Researcher: A valine sits on a strand of the target, just ahead of a run of acidic residues. The protein is a DUF3606 domain-containing protein from Pseudomonas, possibly a single domain of it, and the binder is a nanobody.

Target: MSDERIEDCDQARYHAQLAEQLGITLEELEEWMVDEEELLDDAGHITGHAVHFLKSIPLDLRARVRGMAGEYTAHTGVVPLDEV

Starting nanobody: QVQLVETGGGLVQTGGSLRLSCKASGRTLRIRAEGWFRQAPGKERDFVAKIYVRTGYATYADSVKGRFTISRDNASNMVYLLMNNLKPEDTAVYYCAAGAVRDDSGYWDEQEYYWGQGTQVTVSS

Computed backbone of the complex, before any changes:
Amino acid sequence: MSDERIEDCDQARYHAQLAEQLGITLEELEEWMVDEEELLDDAGHITGHAVHFLKSIPLDLRARVRGMAGEYTAHTGVVPLDEV
Amino acid sequence: QVQLVETGGGLVQTGGSLRLSCKASGRTLRIRAEGWFRQAPGKERDFVAKIYVRTGYATYADSVKGRFTISRDNASNMVYLLMNNLKPEDTAVYYCAAGAVRDDSGYWDEQEYYWGQGTQVTVSS
């Protein structure tokens, strides 16, 4: 990581933790995720994440994703990096 | 309702550089990620690079990592792909793509997934 920014390293780890909860590889997540959003309680604490996929996601990959909450959205719980 | 227009393709020799540009235009667009894909003749369309608008985080296919750089100018809705040290295997039609969400309701709509028409990149030996 000698040439990478610290923020970029943290984002890659964050995506890896999301991928782990979703039951897919980091490479699969990075190819098919279009965005992720924090799920917050009324006090502003993170309770999980909503992960949004491209509509072109392969059906066999989508079938392996844990936590699907819509046709192209999955939810995770908190991940280790949520704890600051 | 959203139009994506690629420019900057062309013919370049091995080891050369090109910069592709993608302009998103149209009304009421909440783009969440933008990226580049490419398709060589007789092959499937392959992922090249993506940038997430909210965080600015960029990710790349292994075959281009270290050679290509994606960047975004949020003020103009321009996305760029700087391609250095080009190789003949980079020859393809390059497509800009944008993933957007529906309004503040948070539902993702199938019709908010948009593609450009593509620009040809040819790398000669």

Modeller: Numbering is sequential along each chain, with no antibody scheme. All structures here are computed, as is every verdict on whether binding rises, falls or holds. Each variant is built on and compared with the reference, the best design so far.

Researcher: Take Ala33Pro, Trp108Tyr, Glu110Ser and Tyr113Ile. In CDR1, Ala33 touches target Val34. In CDR3, Trp108 touches target His52, Tyr113 meets target Leu54, and Glu110 has no stable partner.

Modeller: The set is a predicted loss. No reliable pose emerges, and no single substitution can be blamed.

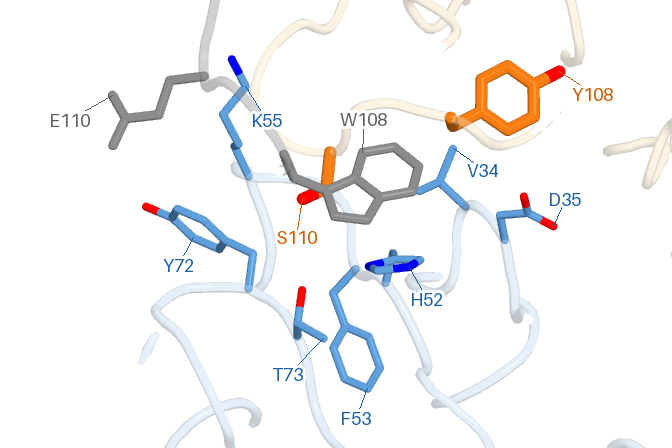
Trp108Tyr and Glu110Ser laid onto the earlier pose near target His52 and Lys55, with old side chains gray, new ones orange and target residues blue. Each close-up shows one of several predicted models, with close polar atoms joined by dashes; the discussion ignores those that don't recur across predictions.

Researcher: What about Tyr57Arg with Tyr113Ile? Tyr57, in CDR2, lies against helical target residues Gln11, Ala12 and His15.

Modeller: Computed binding drops sharply, and the docking is uncertain. Arginine may fit the helix less well than a flat ring, but position 113 changes too.

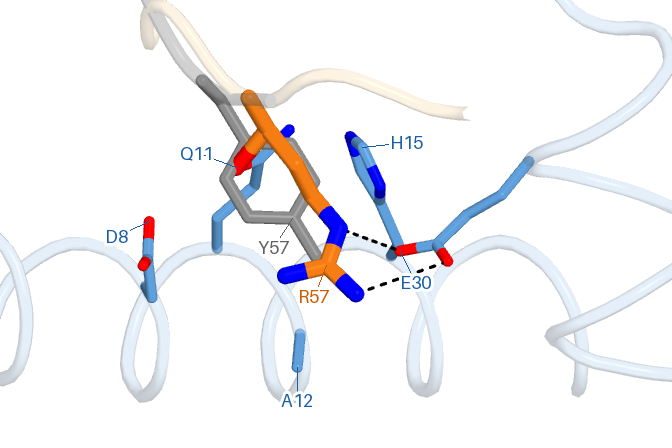
Tyr57Arg with target Gln11, Ala12 and His15.

Researcher: And Arg54Leu alone? This CDR2 arginine forms a salt bridge with target Glu36.

Modeller: It is strongly disfavored by the calculation, leaving no dependable pose. Leucine cannot pair with a carboxylate, so the missing bridge is the likely cause.

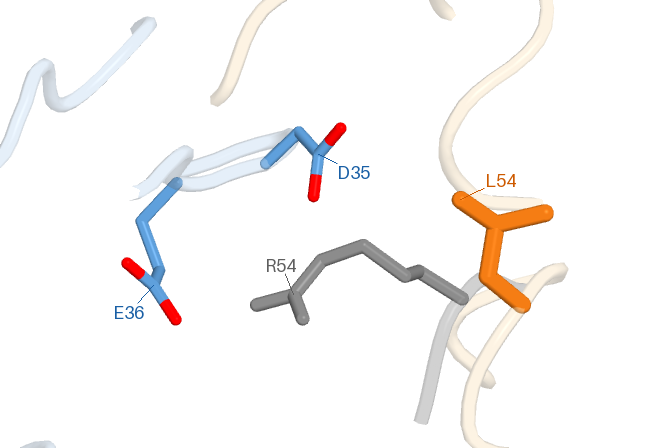
Arg54Leu laid onto the earlier pose beside target Asp35 and Glu36.

Researcher: Suppose that arginine changes through Arg54Thr, along with Thr59Ser. Thr59, also in CDR2, rests on target Glu30.

Modeller: The pair underperforms badly in silico and has no settled placement. Threonine is polar but short and uncharged, which fits the salt bridge explanation, though Thr59Ser may contribute.

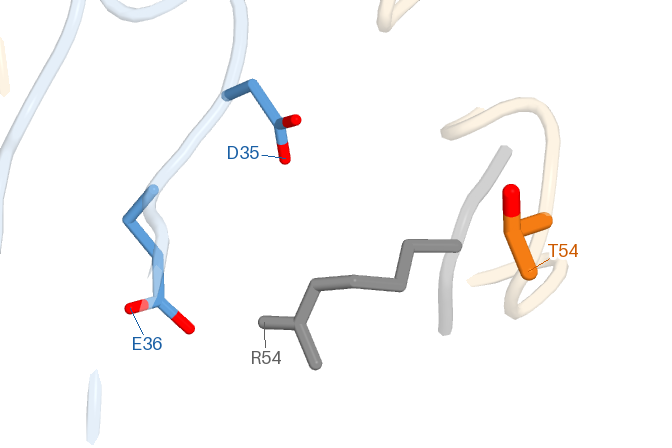
Arg54Thr laid onto the earlier pose beside target Asp35 and Glu36.

Researcher: How does Trp108Tyr fare by itself, replacing the ring against target His52?

Modeller: It gives a predicted gain and becomes the reference. Tyr108 has no steady partner, while binder Gln111 now touches target Lys55. These contacts do not clearly explain the improvement.

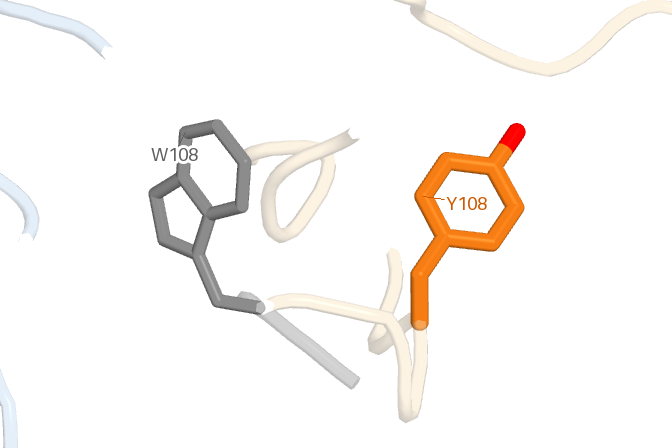
Trp108Tyr with the old binder laid onto the new pose, and no target residue near enough to draw.

Researcher: In CDR1, consider Arg32Leu and Ala33Ser. Arg32 packs and forms a salt bridge with target Asp35, and Ala33 touches target Val34.

Modeller: Computed binding goes up, and both are kept. Leu32 covers target Val34 and Asp35, Ser33 only grazes the valine, and binder Gln111 shifts from target Lys55 onto it. Burying the valine may outweigh the lost bridge, although the substitutions are not separated here.

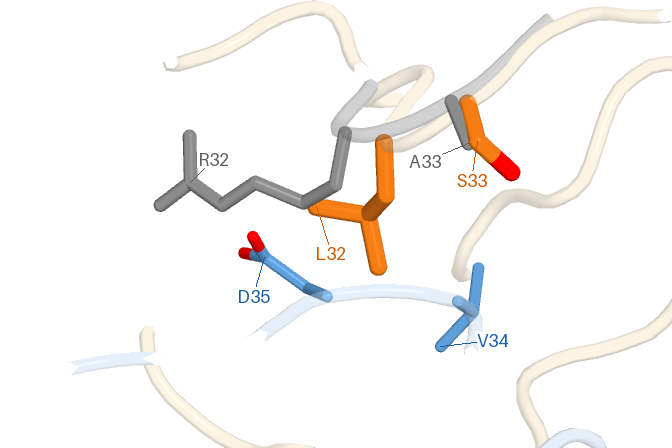
Arg32Leu and Ala33Ser with target Val34 and Asp35.

Researcher: What of Gln111Arg and Tyr113Glu in CDR3? Gln111 touches target Val34 and hydrogen-bonds to the backbone at target Phe53 and Lys55. Tyr113 leans on target Leu54.

Modeller: This variant outperforms the reference in silico and replaces it. Arg111 packs against target Val34 and His52 and forms salt bridges with Asp35 and Glu37. Glu113 keeps target Leu54 and hydrogen-bonds to Ser56 and the backbone of Lys55 and Ser56. Binder Ser33 gains a bond to the target's Val34 backbone, while Tyr52 and Tyr108 give up some contacts. A cation plausibly suits the acidic strand and a carboxylate the loop, but the credit is joint.

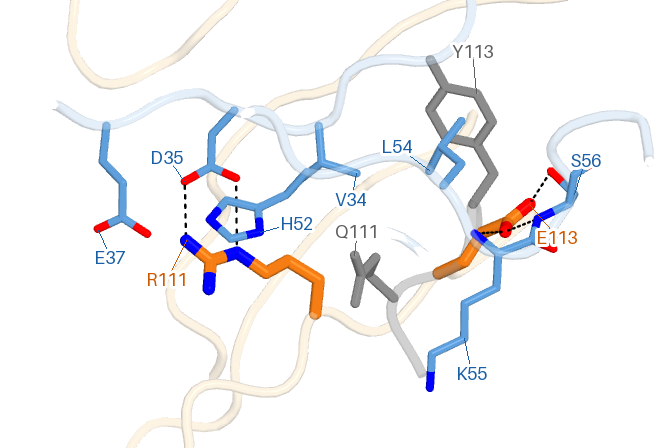
Gln111Arg and Tyr113Glu with target Asp35, Glu37, Leu54 and Ser56.

Researcher: Then Ser33Glu with Thr55His? Ser33 has that backbone bond, and Thr55, in CDR2, touches target Gln11.

Modeller: The predicted loss is large, with no trustworthy pose. Glutamate may be too big and too acidic beside this strand, though the histidine could also interfere.

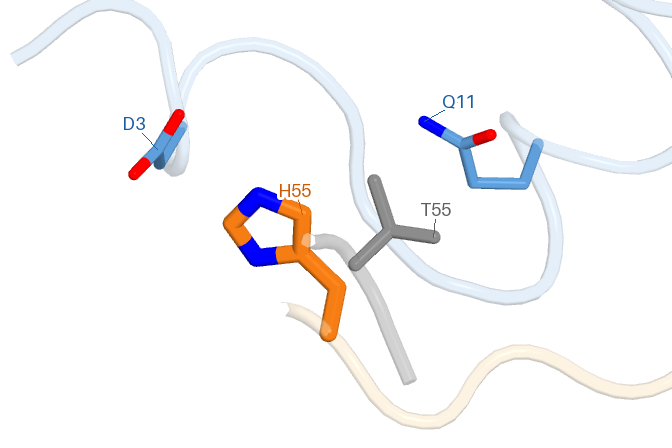
Thr55His laid onto the earlier pose near target Asp3 and Gln11.

Researcher: What does Tyr52Leu do? This CDR2 ring contacts target His15, Met33 and Val34, and hydrogen-bonds to the backbone of Glu30 and Met33.

Modeller: Computed binding falls steeply. Leu52 scarcely reaches target His15, Met33 and Val34, and binder Ser33, Thr55 and Thr59 lose contacts too. Leucine probably underfills a space suited to an aromatic ring.

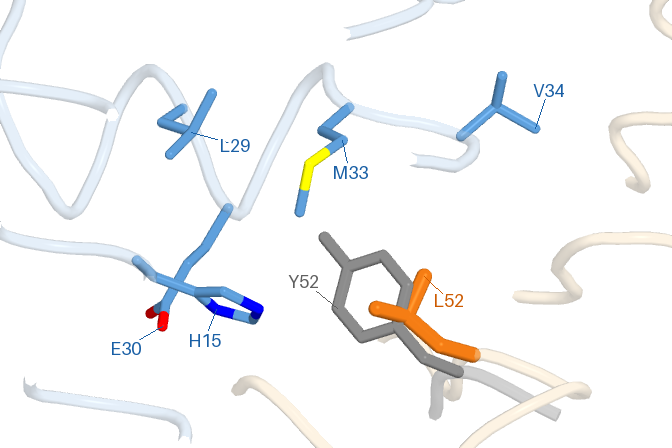
Tyr52Leu with target His15, Met33 and Val34.

Researcher: Consider Tyr57Asp and Arg111His. Tyr57 lines the target helix and now bonds to target Glu30, while Arg111 bridges to target Asp35 and Glu37.

Modeller: The calculation heavily disfavors them and finds no convincing pose. Aspartate would put negative charge near target Glu30, and histidine is shorter than arginine and mostly neutral. Either could be responsible.

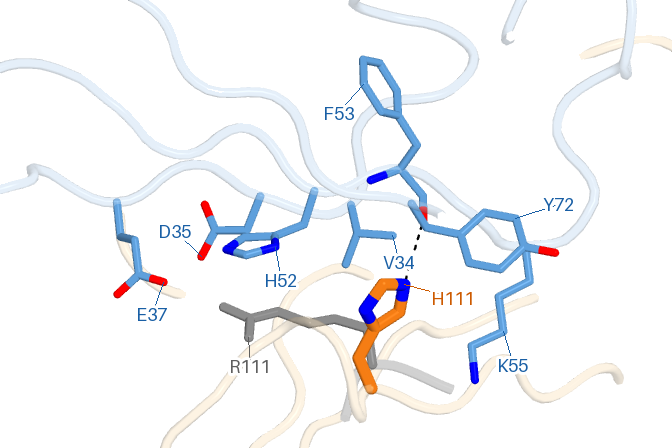
Arg111His with target Asp35, Glu37 and His52.

Researcher: How about Tyr52Lys, Arg54Asn, Thr55Val and Tyr57Ile together? The old residues contact, among others, target Met33, Glu36, Gln11 and His15, respectively.

Modeller: That variant falls far short in silico, and its position is unresolved. CDR2 loses both rings and its salt bridge at once, so the causes are entangled.

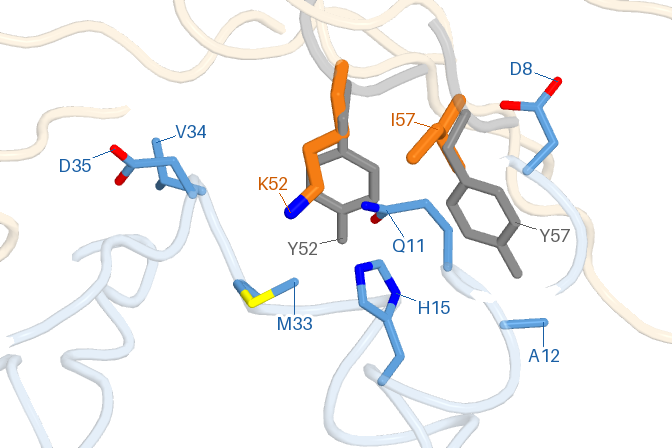
Tyr52Lys and Tyr57Ile laid onto the earlier pose near target Gln11, His15 and Met33.

Researcher: Now Glu34Met, Tyr52Phe, Thr55Asn and Asp103Glu. Binder Glu34 in CDR1 and Asp103 in CDR3 lack steady contacts. Tyr52 has its packing and backbone bonds, and Thr55 touches target Gln11.

Modeller: The calculation favors this set, making it the reference. Phe52 still packs against target His15, Met33 and Val34, which suggests the ring matters more than the hydroxyl. Asn55 hydrogen-bonds to target Gln11, and framework Phe37 reaches target Trp32. Binder Met34 and Glu103 have no lasting partners. The gain cannot be assigned to one substitution.

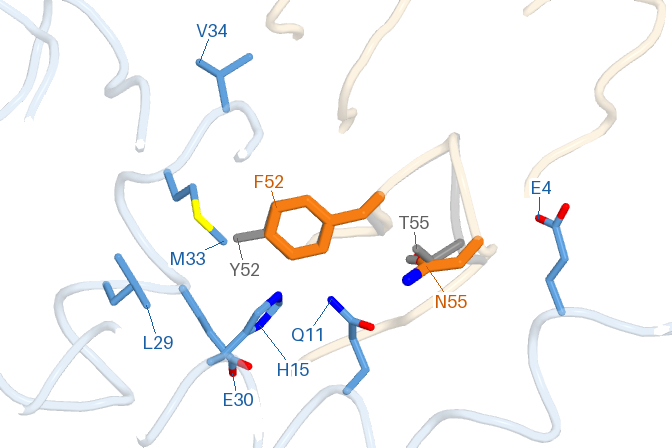
Tyr52Phe and Thr55Asn with target Gln11, His15, Met33 and Val34.

Researcher: What happens with Gly99His and Glu113Asn in CDR3? Gly99 just brushes target Val34, and Glu113 engages the target loop from Leu54 to Ser56.

Modeller: They bring a large predicted loss. His99 packs against target Val34 and Leu54, but Asn113 retains only Leu54. Binder Ser33 loses its backbone bond and Phe37 its packing. Added bulk may displace the binder, or the lost loop bonds may be to blame.

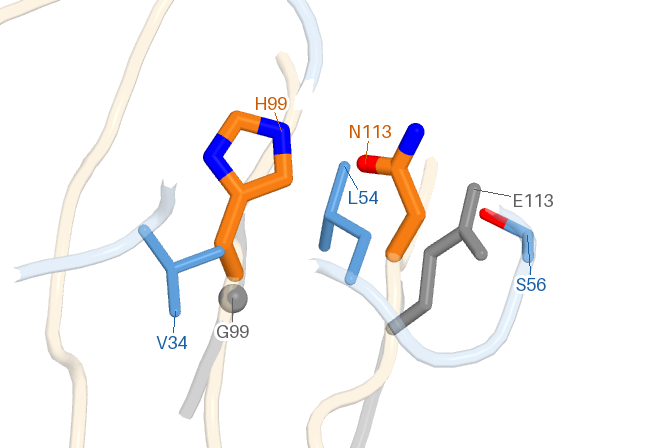
Glu113Asn and Gly99His near target Val34, Leu54 and Ser56, with the old binder laid onto the new pose.

Researcher: And Glu113Ser alone, against that same loop?

Modeller: Computed binding goes far down, and no firm pose remains. Serine is probably too short to reproduce glutamate's packing and hydrogen bonds.

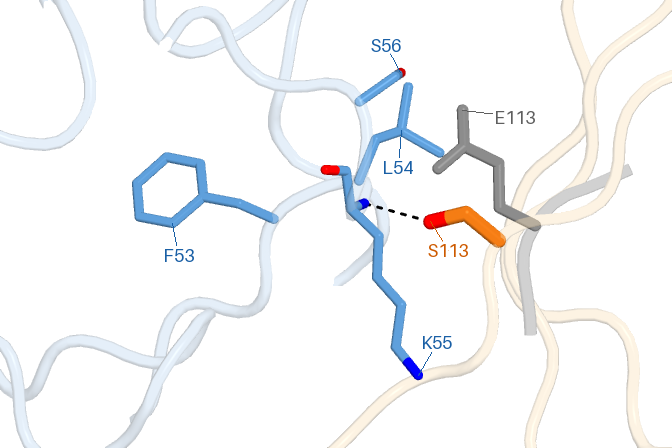
Glu113Ser with target Leu54, Lys55 and Ser56.

Researcher: Take Phe52Tyr with Tyr57Gln. Phe52 sits against target His15, Met33 and Val34. Tyr57 spans target Asp8, Gln11, Ala12 and His15 and bonds to Glu30.

Modeller: This pair underperforms severely in silico, without a credible pose. Earlier references tolerate tyrosine at 52, so suspicion falls on removing the ring at 57, though that substitution is not isolated.

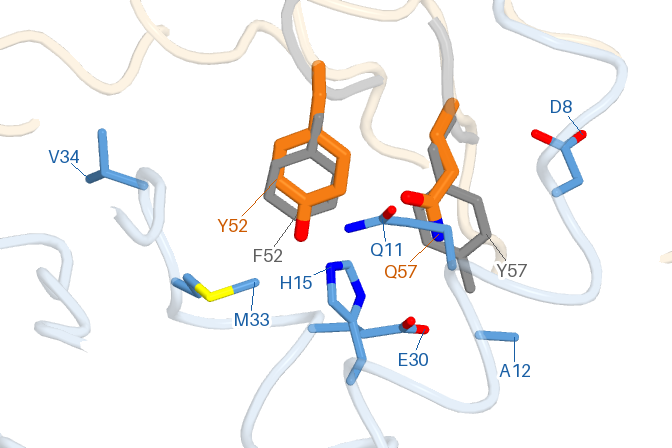
Tyr57Gln and Phe52Tyr laid onto the earlier pose near target Ala12, His15, Glu30 and Met33.

Researcher: What about Leu32Ile, Lys50Arg, Ile51Pro and Gly99Glu? Leu32 covers target Val34 and Asp35, and Gly99 skims the valine. In CDR2, Lys50 hydrogen-bonds to the backbone of target Glu30, Glu31 and Met33, while Ile51 has no regular contact.

Modeller: They are strongly disfavored, and the calculation cannot place the binder reliably. Proline could distort CDR2, or arginine could misfit the lysine's site, but the other substitutions may matter as much.

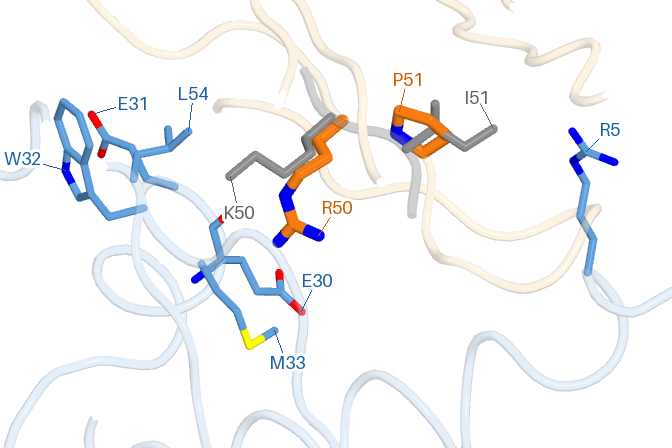
Lys50Arg and Ile51Pro laid onto the earlier pose near target Glu30, Glu31 and Met33.

Researcher: Ser33Ala removes the hydroxyl from the residue bonded to the target's Val34 backbone. How does it compare?

Modeller: It is a predicted loss. Ala33 makes only glancing contact with the valine, binder Phe37 leaves target Glu31 and Trp32, and Tyr57 leaves target Asp8. The hydrogen bond seems to help seat the wider interface.

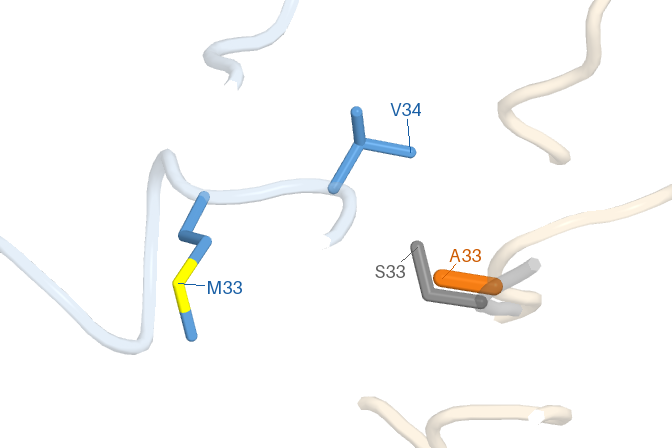
Ser33Ala with target Met33 and Val34.

Researcher: And Ser33Gln at that position, with Thr59Ser? Thr59 packs against target Glu30 and hydrogen-bonds to it.

Modeller: Computed binding drops a long way. Ser59 preserves both interactions, whereas Gln33 touches target Val34 without the backbone bond. That points tentatively to glutamine being too long for the site.

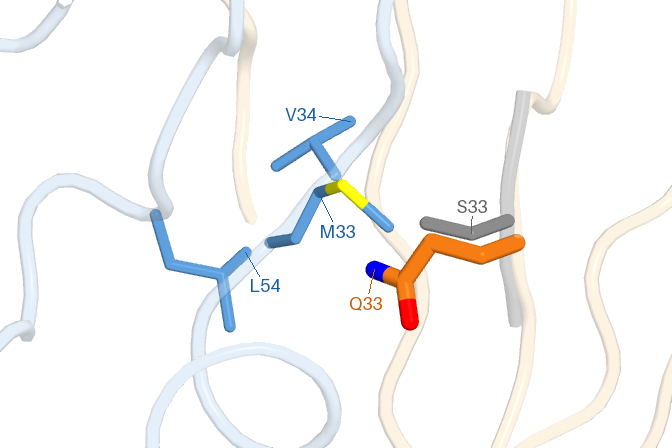
Ser33Gln with target Met33, Val34 and Leu54.

Researcher: What about Lys50Ser, replacing the lysine bonded to the backbone of target Glu30, Glu31 and Met33?

Modeller: The result is a heavy predicted loss, with no well-defined pose. Lysine's ammonium group likely caps the carbonyls at the end of that helix, beyond a serine's reach.

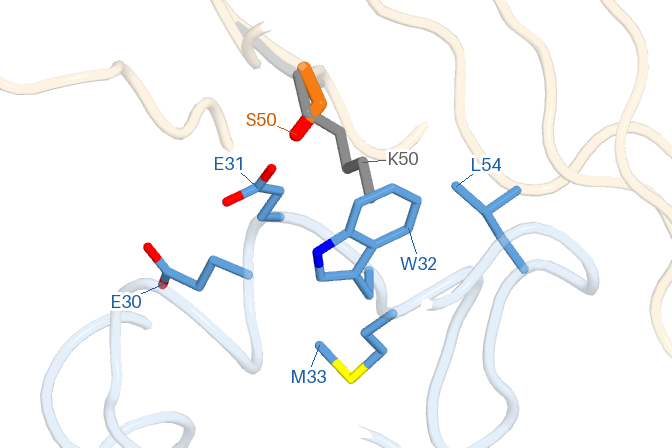
Lys50Ser laid onto the earlier pose near target Glu30, Glu31 and Met33.

Researcher: Which design is best overall?

Modeller: The one carrying Arg32Leu, Ala33Ser, Glu34Met, Tyr52Phe, Thr55Asn, Asp103Glu, Trp108Tyr, Gln111Arg and Tyr113Glu. It far outperforms the start in silico and has a confidently modelled interface, though real binding is unknown.

Its sequence: QVQLVETGGGLVQTGGSLRLSCKASGRTLRILSMGWFRQAPGKERDFVAKIFVRNGYATYADSVKGRFTISRDNASNMVYLLMNNLKPEDTAVYYCAAGAVREDSGYYDEREEYWGQGTQVTVSS

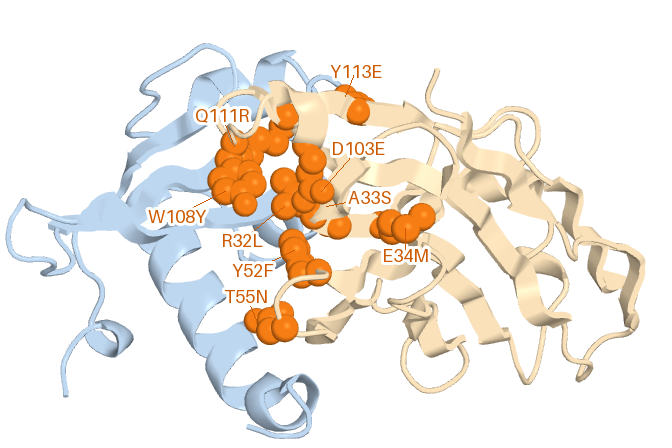
The final complex, with the target pale blue, the binder pale orange and side chains that differ from the start as orange spheres.

Researcher: So what does this target want from a binder?

Modeller: The predictions favor surrounding target Val34, with leucine at binder position 32, an aromatic ring at 52 and a small hydroxyl at 33 for its backbone. They favor long cations around it: Lys50 for the helix-end backbone, Arg54 for target Glu36, and Arg111 for target Asp35 and Glu37. Binder Tyr57 and Asn55 suit the helix bearing target Gln11, and Glu113 suits the target loop at Leu54 to Ser56. Framework Phe37 and Phe47 add packing at target Glu31.

Substitutions tried alone argue against shortening Lys50 or Glu113, neutralizing Arg54, or removing the ring at 52 or the hydroxyl at 33. Less certainly, because the evidence comes from combinations, the predictions disfavor replacing Tyr57 or Arg111 and adding bulk at 33 or 99.